The target is a bacterial PDZ domain-containing protein: MQILIYKTDLSVDRAPGWLAPTAPVRLRLEADGSVGAYADRPAGLFGLRPGGPVRIGALTGQARDLLAPALETGAALRVRVVELVPTQLAPDGRARIAVSVWGDPDRLRRLSPLLETLPPSEAEK

The starting design is an 87-residue minibinder: NEEEEEARSRSLAIIKFLIENSLDGLRDIARKSKNPELVRSARRIIRSVKKIVEKNPDDYEILKPLLKTLVEKFFEALEDFEEELQQ

Predicted structure:
């Protein structure tokens, strides 16, 4: 595996207190076309509260556009939290979650058909 | 036509996004590494890439191969930095 995206911000839904740097994240292409990001809440002490996936935010913009084809084809991605700023520490009062995305470089070439298959400009015709 | 222009604009935006993403990684290495050769190399790559992007901000034929080279150089630097951290 190789880095595809070194660091990109989520559009944050929530930054739970149990979330920490290095935490694994799962990406899911949602029915509305967004790319949702999910982290696993740990189980409570002695298993008294079950853990489970929690949607912490979404990828937007160019990061979403780059990764959506990979998710459609089921390509393996490794995603980890790399930066986390809680609301109280953020200059604008908004929590920050940034992730790294790792994948197969051969898949990157295929995942960017917009880069490889775009028609030439009208001047090139 | 409007569809072709939007598609080219999106591709160029993705290339620029990935260039800046790799530069962010090199900036982090340059700030954190204790190896002066690695810091100097990262800074040189950052300066060189920024000049090319500034001179050619919409040139797909220049920026796409630049991105390929930059990603290779960034990956080499990142591997060296990760080895440094394990020592």
């Amino acid at each position: 595996m190789q880095i595809l995206i070194y660091k990109t911000d989520l559009s944050v839904d929530r930054a739970p207190g149990w979330l920490a740097p290095t935490a694994p994240v799962r990406l899911r292409l949602e029915a509305d076309g967004s790319v949702g990001a999910y982290a696993d809440r740990p189980a409570g002490l002695f298993g008294l509260r079950p853990g489970g996936p929690v949607r912490i935010g979404a990828l937007t913009g160019q990061a979403r556009d780059l990764l959506a084809p990979a998710l459609e084809t089921g390509a393996a991605l490794r995603v980890r939290v790399v930066e986390l700023v809680p609301t109280q520490l953020a200059p604008d009062g908004r929590a920050r979650i940034a992730v790294s995305v790792w994948g197969d470089p051969d898949r990157l070439r295929r995942l960017s058909p917009l880069l490889e298959t775009l028609p030439p400009s009208e001047a090139e015709k | 036509n409007e569809e072709e222009e939007e598609a080219r604009s999106r591709s160029l935006a993705i290339i620029k996004f990935l260039i800046e993403n790799s530069l962010d990684g090199l900036r982090d290495i340059a700030r954190k590494s204790k190896n002066p050769e690695l810091v100097r190399s990262a800074r040189r790559i950052i300066r060189s890439v920024k000049k090319i992007v500034e001179k050619n901000p919409d040139d797909y034929e220049i920026l796409k191969p630049l991105l390929k080279t930059l990603v290779e150089k960034f990956f080499e630097a990142l591997e060296d930095f990760e080895e440094e951290l394990q020592q």

The site includes target strand residues Gln2 to Ile5 and Trp102, loop residues Tyr6 and Lys7, a helical patch around Gln62 and Leu66, and the stretch from Pro113 to Pro119. The binder approaches with its first and third helices, and every mutation below is in the binder. All structures and outcomes here are computed, not measured, and real binding may differ.

The first round changes Lys64 to Ser, removing a lysine of the third helix that forms a salt bridge with target Glu116. Relative to the starting design, the mutation makes a far poorer predicted binder. No reliable pose emerges, plausibly because serine has neither the reach nor the charge to hold the glutamate.

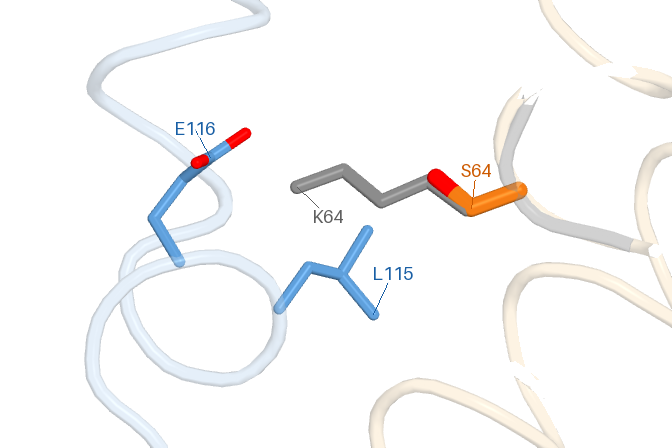
Lys64 to Ser is overlaid on the earlier pose near Leu115 and Glu116, with the old side chain gray, the new one orange and target residues blue. In every panel, a dashed line is a polar contact in that particular model; some don't hold up in repeat predictions, and the text doesn't count them.

Round two combines Ile15 to Phe with Asn21 to Leu. Ile15 has no steady contact, while Asn21 hydrogen-bonds to the target backbone at Tyr6 and Lys7. With both in place, predicted binding falls steeply. The pose becomes uncertain. Leucine cannot make those bonds, although the larger ring at 15 may share the blame.

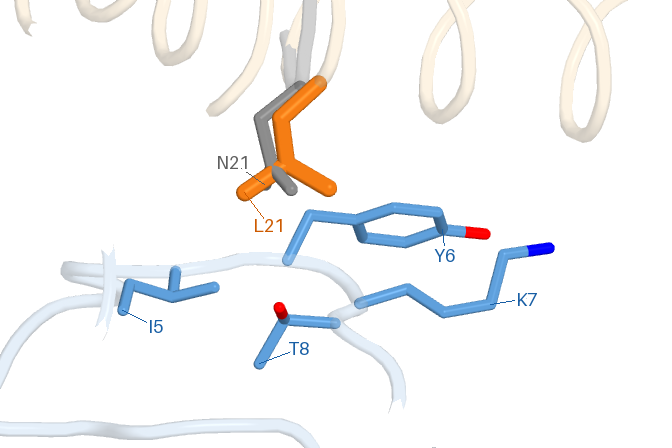
Asn21 to Leu is overlaid on the earlier pose beside target Ile5, Tyr6 and Lys7.

Round three changes Phe17 to Leu and Lys64 to Met. The phenyl ring rests against target Ile5, Gln62 and Ala63, and the lysine pairs with Glu116. Following these mutations, the modelled complex shows severely impaired binding. It has no dependable pose, and either the lost ring or the lost charge could be responsible.

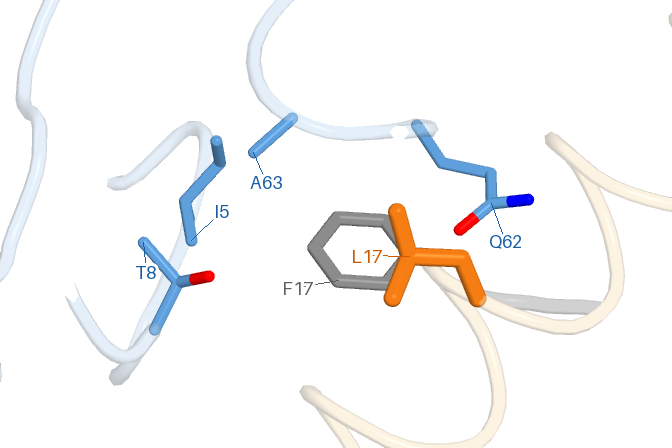
Phe17 to Leu is overlaid on the earlier pose near target Ile5, Gln62 and Ala63.

Round four tries Phe75 to Gln, where the ring lies against target Gln2. Relative to the starting design, this makes a better predicted binder, which becomes the incumbent. Gln75 keeps that contact and hydrogen-bonds to the backbone of target Ile3. Binder Glu72, Phe74 and Leu78 also gain contacts with Pro119, Ile3 and Trp102, respectively, suggesting that a slimmer side chain lets the third helix settle against the target.

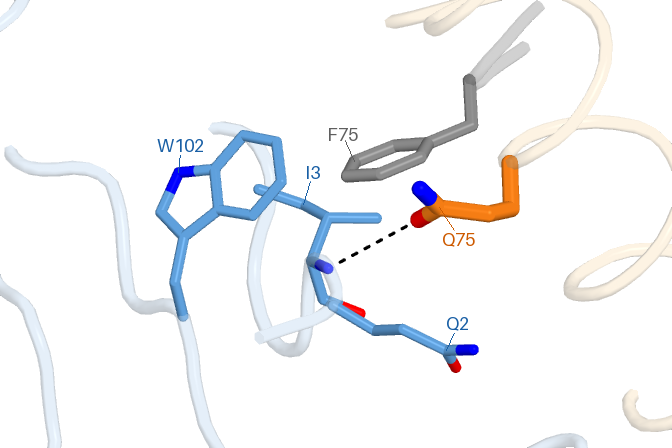
Phe75 to Gln is shown with target Gln2, Ile3 and Trp102.

Round five pairs Asp24 to Asn with Val71 to Gln. Asp24 grazes target Tyr6, and Val71 leans on Pro119. With the pair in place, predicted binding rises, and both are carried forward. Asn24 remains peripheral, whereas Gln71 hydrogen-bonds to target Thr117. That bond is the likelier source of the gain, though neither mutation is tested alone.

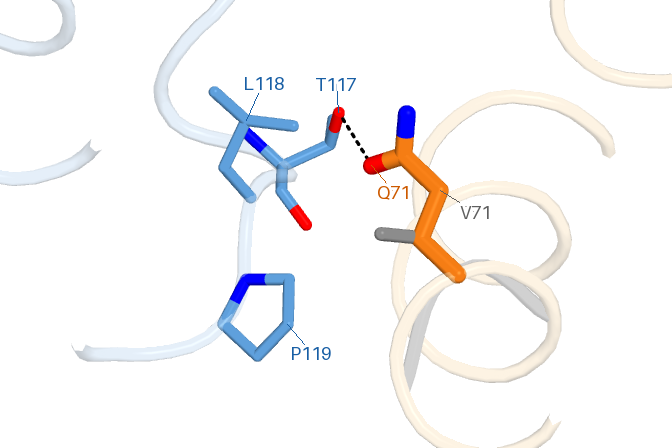
Val71 to Gln is shown with target Thr117, Leu118 and Pro119.

Round six makes Lys64 to Leu, Lys68 to Arg and Gln71 to Asn. In the incumbent, all three original residues meet target Thr117, the glutamine through its hydrogen bond. Following these mutations, the complex shows impaired predicted binding. Leu64 and Asn71 have no steady partners, Arg68 only brushes Glu116, and binder Gln75 loses its backbone bond. The third helix appears to loosen as a whole.

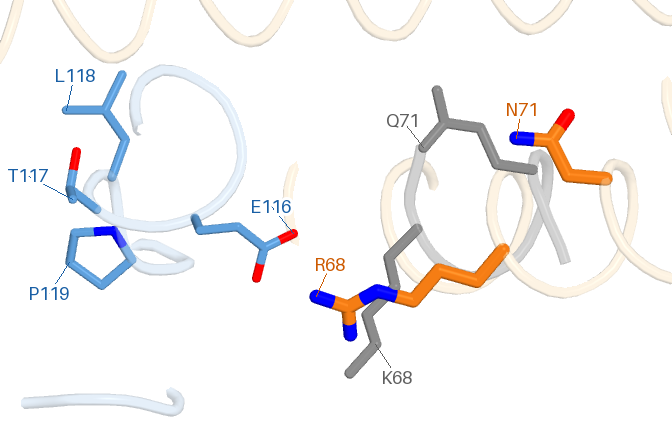
Gln71 to Asn and Lys68 to Arg are shown with target Glu116 through Pro119.

Round seven combines Leu18 to Phe with Lys68 to Arg, replacing residues that touch target Leu66 and Thr117, respectively. Relative to the incumbent, the result is a much poorer predicted binder. Phe18 reaches Leu115 as well as Leu66, but binder Ile14 parts from Gln62 and Asp65, and Arg68 makes only glancing contacts. The ring may wedge the first helix outward, so an added contact need not mean a better fit.

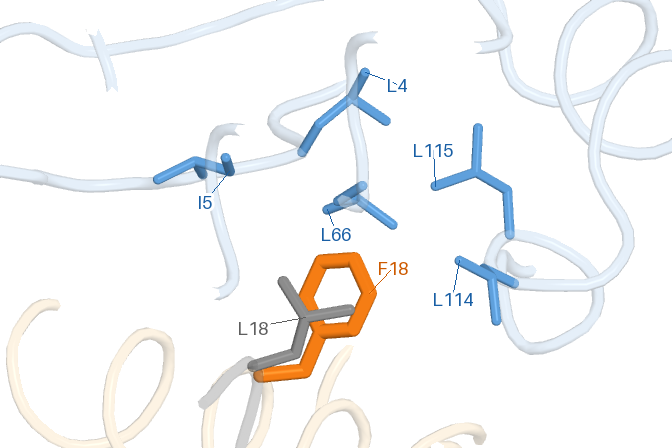
Leu18 to Phe is shown with target Leu66, Leu114 and Leu115.

Round eight joins Phe17 to Ile with Lys68 to Arg, altering the contacts with target Ile5, Gln62 and Ala63 and with Thr117. With these in place, expected binding drops sharply. No convincing pose is found. A branched side chain probably cannot cover the same surface as a flat ring, although the arginine may also contribute.

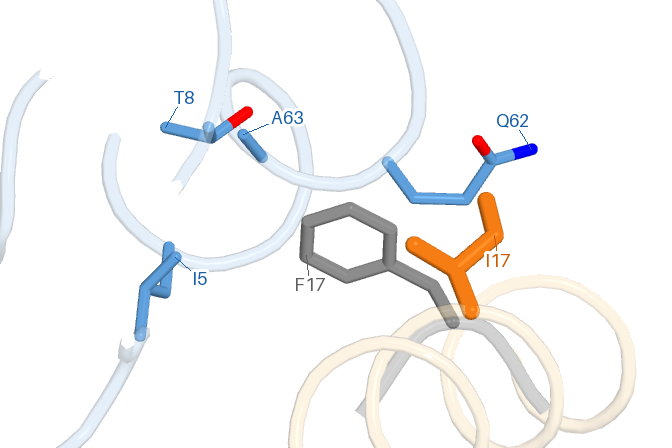
Phe17 to Ile is overlaid on the earlier pose near target Ile5, Gln62 and Ala63.

Round nine introduces Leu18 to Ala, Asp28 to Tyr and Glu72 to Asp. Leu18 touches target Leu66 and Glu72 touches Pro119, while Asp28 hydrogen-bonds to Tyr6 and forms a salt bridge with Lys7. Following these mutations, predicted binding is greatly impaired. The binder cannot be placed reliably. Alanine probably leaves a hydrophobic gap and tyrosine gives up the charge pair, but their effects cannot be separated.

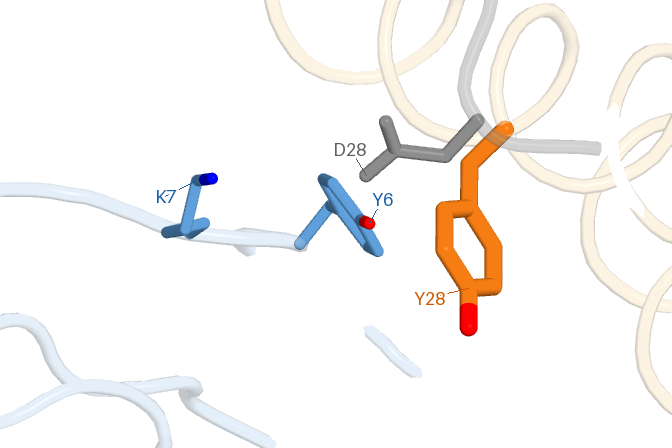
Asp28 to Tyr is shown with target Tyr6 and Lys7.

Round ten changes Ile14 to Val and Phe17 to Lys. Ile14 nestles among target Gln62, Asp65, Leu66 and Leu114, next to the patch Phe17 covers. Relative to the incumbent, the pair makes a far weaker predicted binder. Its pose is unresolved, perhaps because one mutation trims the hydrophobic contact while the other puts a charge into it.

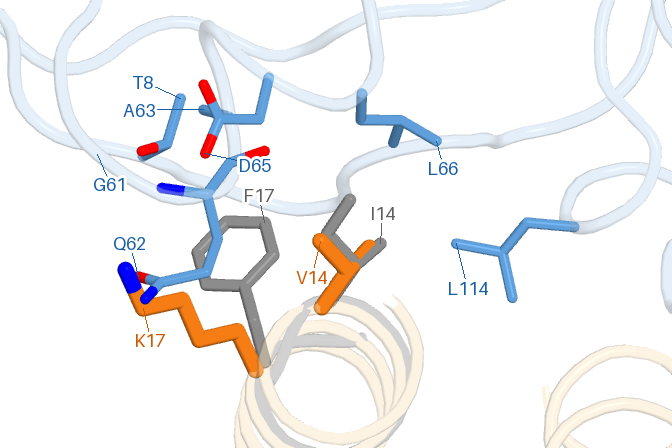
Ile14 to Val and Phe17 to Lys are overlaid on the earlier pose near target Gln62, Ala63, Leu66 and Leu114.

Round eleven tests Glu54 to Ala, at a position in the second helix with no steady target contact. With alanine in place, predicted binding stays level, and the incumbent is retained. Ala54 is likewise out of contact, which probably explains the indifference.

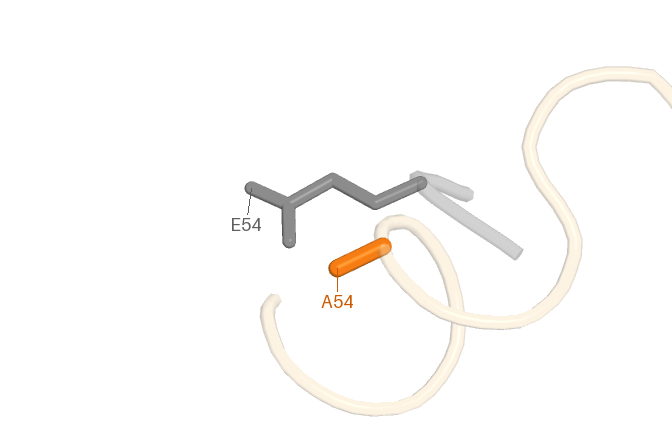
Glu54 to Ala is shown with no target residue close enough to draw.

Round twelve makes Asn21 to Gln and Gln75 to Glu. Both original amides bond to the target backbone, the first at Tyr6 and Lys7, the second at Ile3. Following these mutations, the modelled complex shows strongly impaired binding. Gln21 keeps its hydrogen bonds but no longer lies against Tyr6, and Glu75 only skims Gln2 and Ile3. A carboxylate cannot donate a hydrogen bond and is costly to bury, though the longer residue at 21 may matter too.

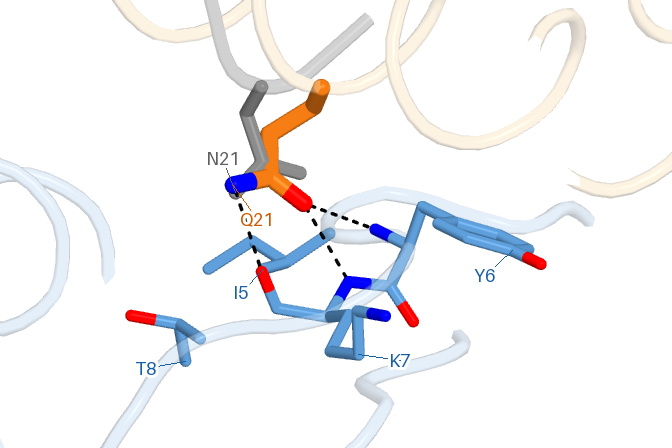
Asn21 to Gln is shown with target Ile5, Tyr6 and Lys7.

Round thirteen combines Phe17 to His, Phe74 to Leu and Leu78 to Gln. Phe17 covers its patch by target Ile5, Phe74 touches Ile3 and Tyr6, and Leu78 touches Ile3 and Trp102. Relative to the incumbent, these make a much poorer predicted binder. No trustworthy pose remains, probably because several hydrophobic contacts become smaller or more polar at once.

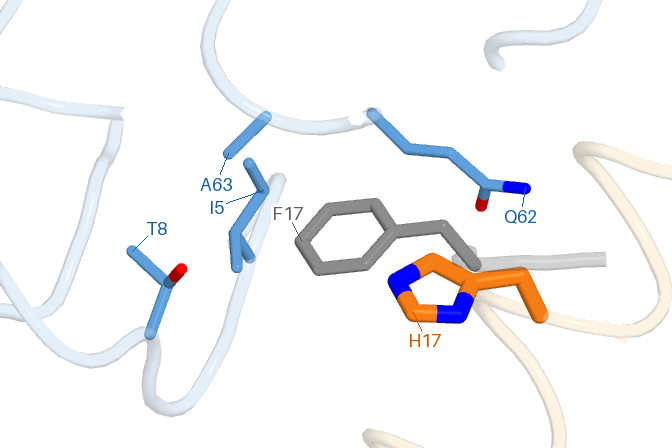
Phe17 to His is overlaid near target Ile5, Gln62 and Ala63.

Round fourteen tries Glu72 to Ile and Gln75 to Ile, replacing a contact with target Pro119 and the residue bonded to the Ile3 backbone. With both in place, expected binding is about the same, and the incumbent stays. Both isoleucines touch Pro119, and Ile75 also meets Gln2 and Ile3. Nonpolar packing seems to make up for the missing hydrogen bond.

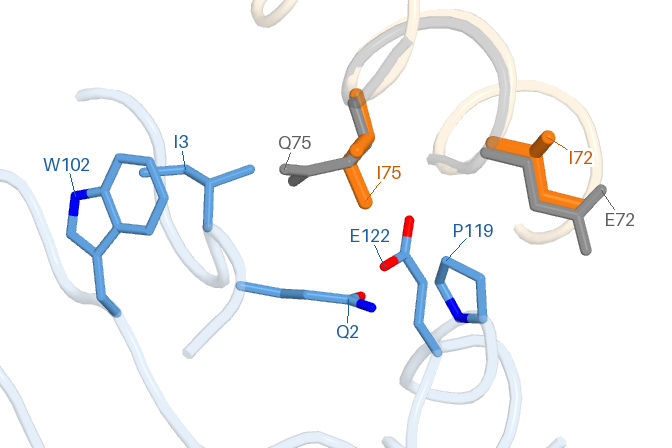
Gln75 to Ile and Glu72 to Ile are shown with target Gln2, Ile3 and Pro119.

Round fifteen makes Ser22 to His, Gln71 to Asn and Glu72 to Arg. Ser22 has no steady partner, Gln71 bonds to target Thr117, and Glu72 touches Pro119. Following these mutations, the complex shows improved predicted binding, and all three enter the incumbent. His22 bonds to the target backbone at Leu4 and rests on Tyr6, Asn71 bonds to both the backbone and side chain of Thr117, and Arg72 keeps the Pro119 contact. Binder Lys64 also gains a bond to the Pro113 backbone. The added hydrogen bonds plausibly act together. Asn71 found no partner in round six, so its value seems to depend on its neighbors.

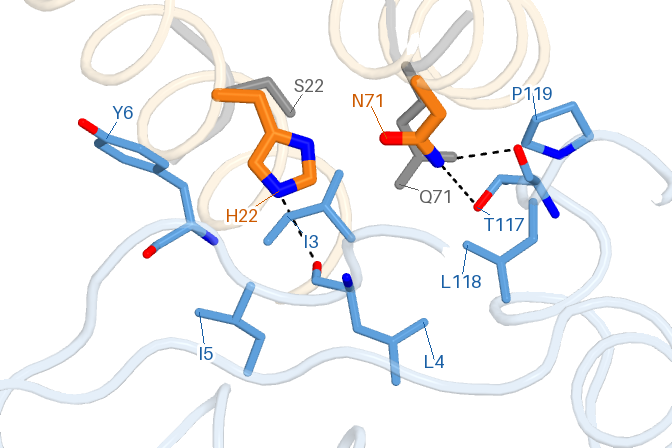
Gln71 to Asn and Ser22 to His are shown with target Leu4, Tyr6 and Thr117.

Round sixteen pairs Ala13 to Pro with Ser41 to Glu. Ala13 grazes target Gln62, and Ser41 has no steady contact. Relative to the incumbent, the pair makes an equivalent predicted binder and is not kept. Pro13 still only grazes Gln62 and Glu41 finds no partner, so even a helix-straining proline appears tolerable at this margin.

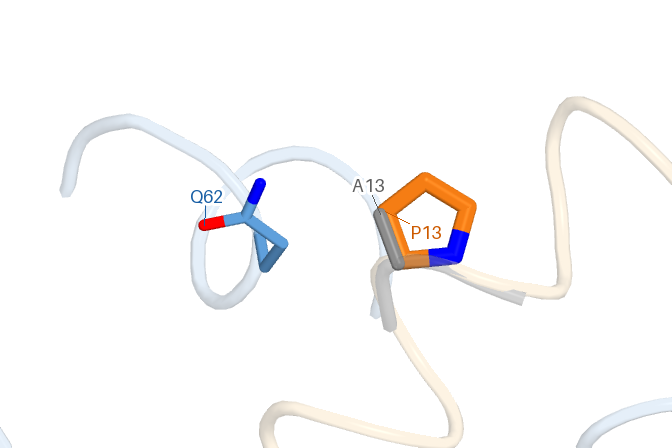
Ala13 to Pro is shown with target Gln62.

Round seventeen changes Leu67 to Met, Phe74 to Tyr and Glu82 to Lys. Leu67 touches target Thr117, Phe74 touches Ile3 and Tyr6, and Glu82 brushes Trp102. With these in place, predicted binding falls steeply. The new residues keep the same partners, so their own contacts do not explain the loss. However, binder His22 loses its hold on Leu4 and Tyr6, and Asn71 loses one bond to Thr117. The added hydroxyl at 74 may crowd the histidine, but this is not isolated.

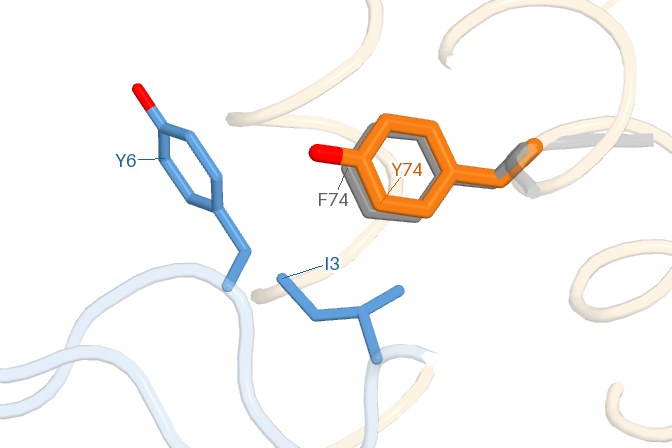
Phe74 to Tyr is shown with target Ile3 and Tyr6.

The best design is that of round fifteen, which carries His22, Asn24, Asn71, Arg72 and Gln75 and is predicted to bind far better than the start: NEEEEEARSRSLAIIKFLIENHLNGLRDIARKSKNPELVRSARRIIRSVKKIVEKNPDDYEILKPLLKTLNRKFQEALEDFEEELQQ

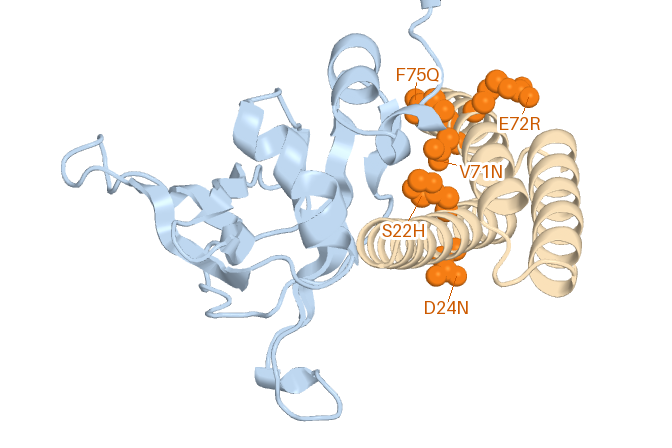
The whole final complex has the target in pale blue, the binder in pale orange and the side chains that differ from the start as orange spheres.

For this target, the predictions favor well-fitted hydrophobic side chains bordered by polar ones. On the binder's first helix, Ile14, Phe17 and Leu18 cover the patch around target Gln62 and Leu66, Asn21 and His22 bond to the target backbone at Leu4, Tyr6 and Lys7, and an acid at 28 pairs with Lys7. On the third helix, the preference is for lysine at 64 by target Glu116, an amide at 71 that reaches Thr117, and Phe74 and Leu78 over Ile3. Position 75 suits glutamine, or isoleucine when 72 is also isoleucine.

The predictions discourage replacing Phe17, resizing Leu18, removing the charge at 28 or 64, altering Asn21 or Phe74, and placing arginine at 68 or an acid at 75. Apart from Lys64, these cautions rest on combined mutations, so they are less certain for any single residue.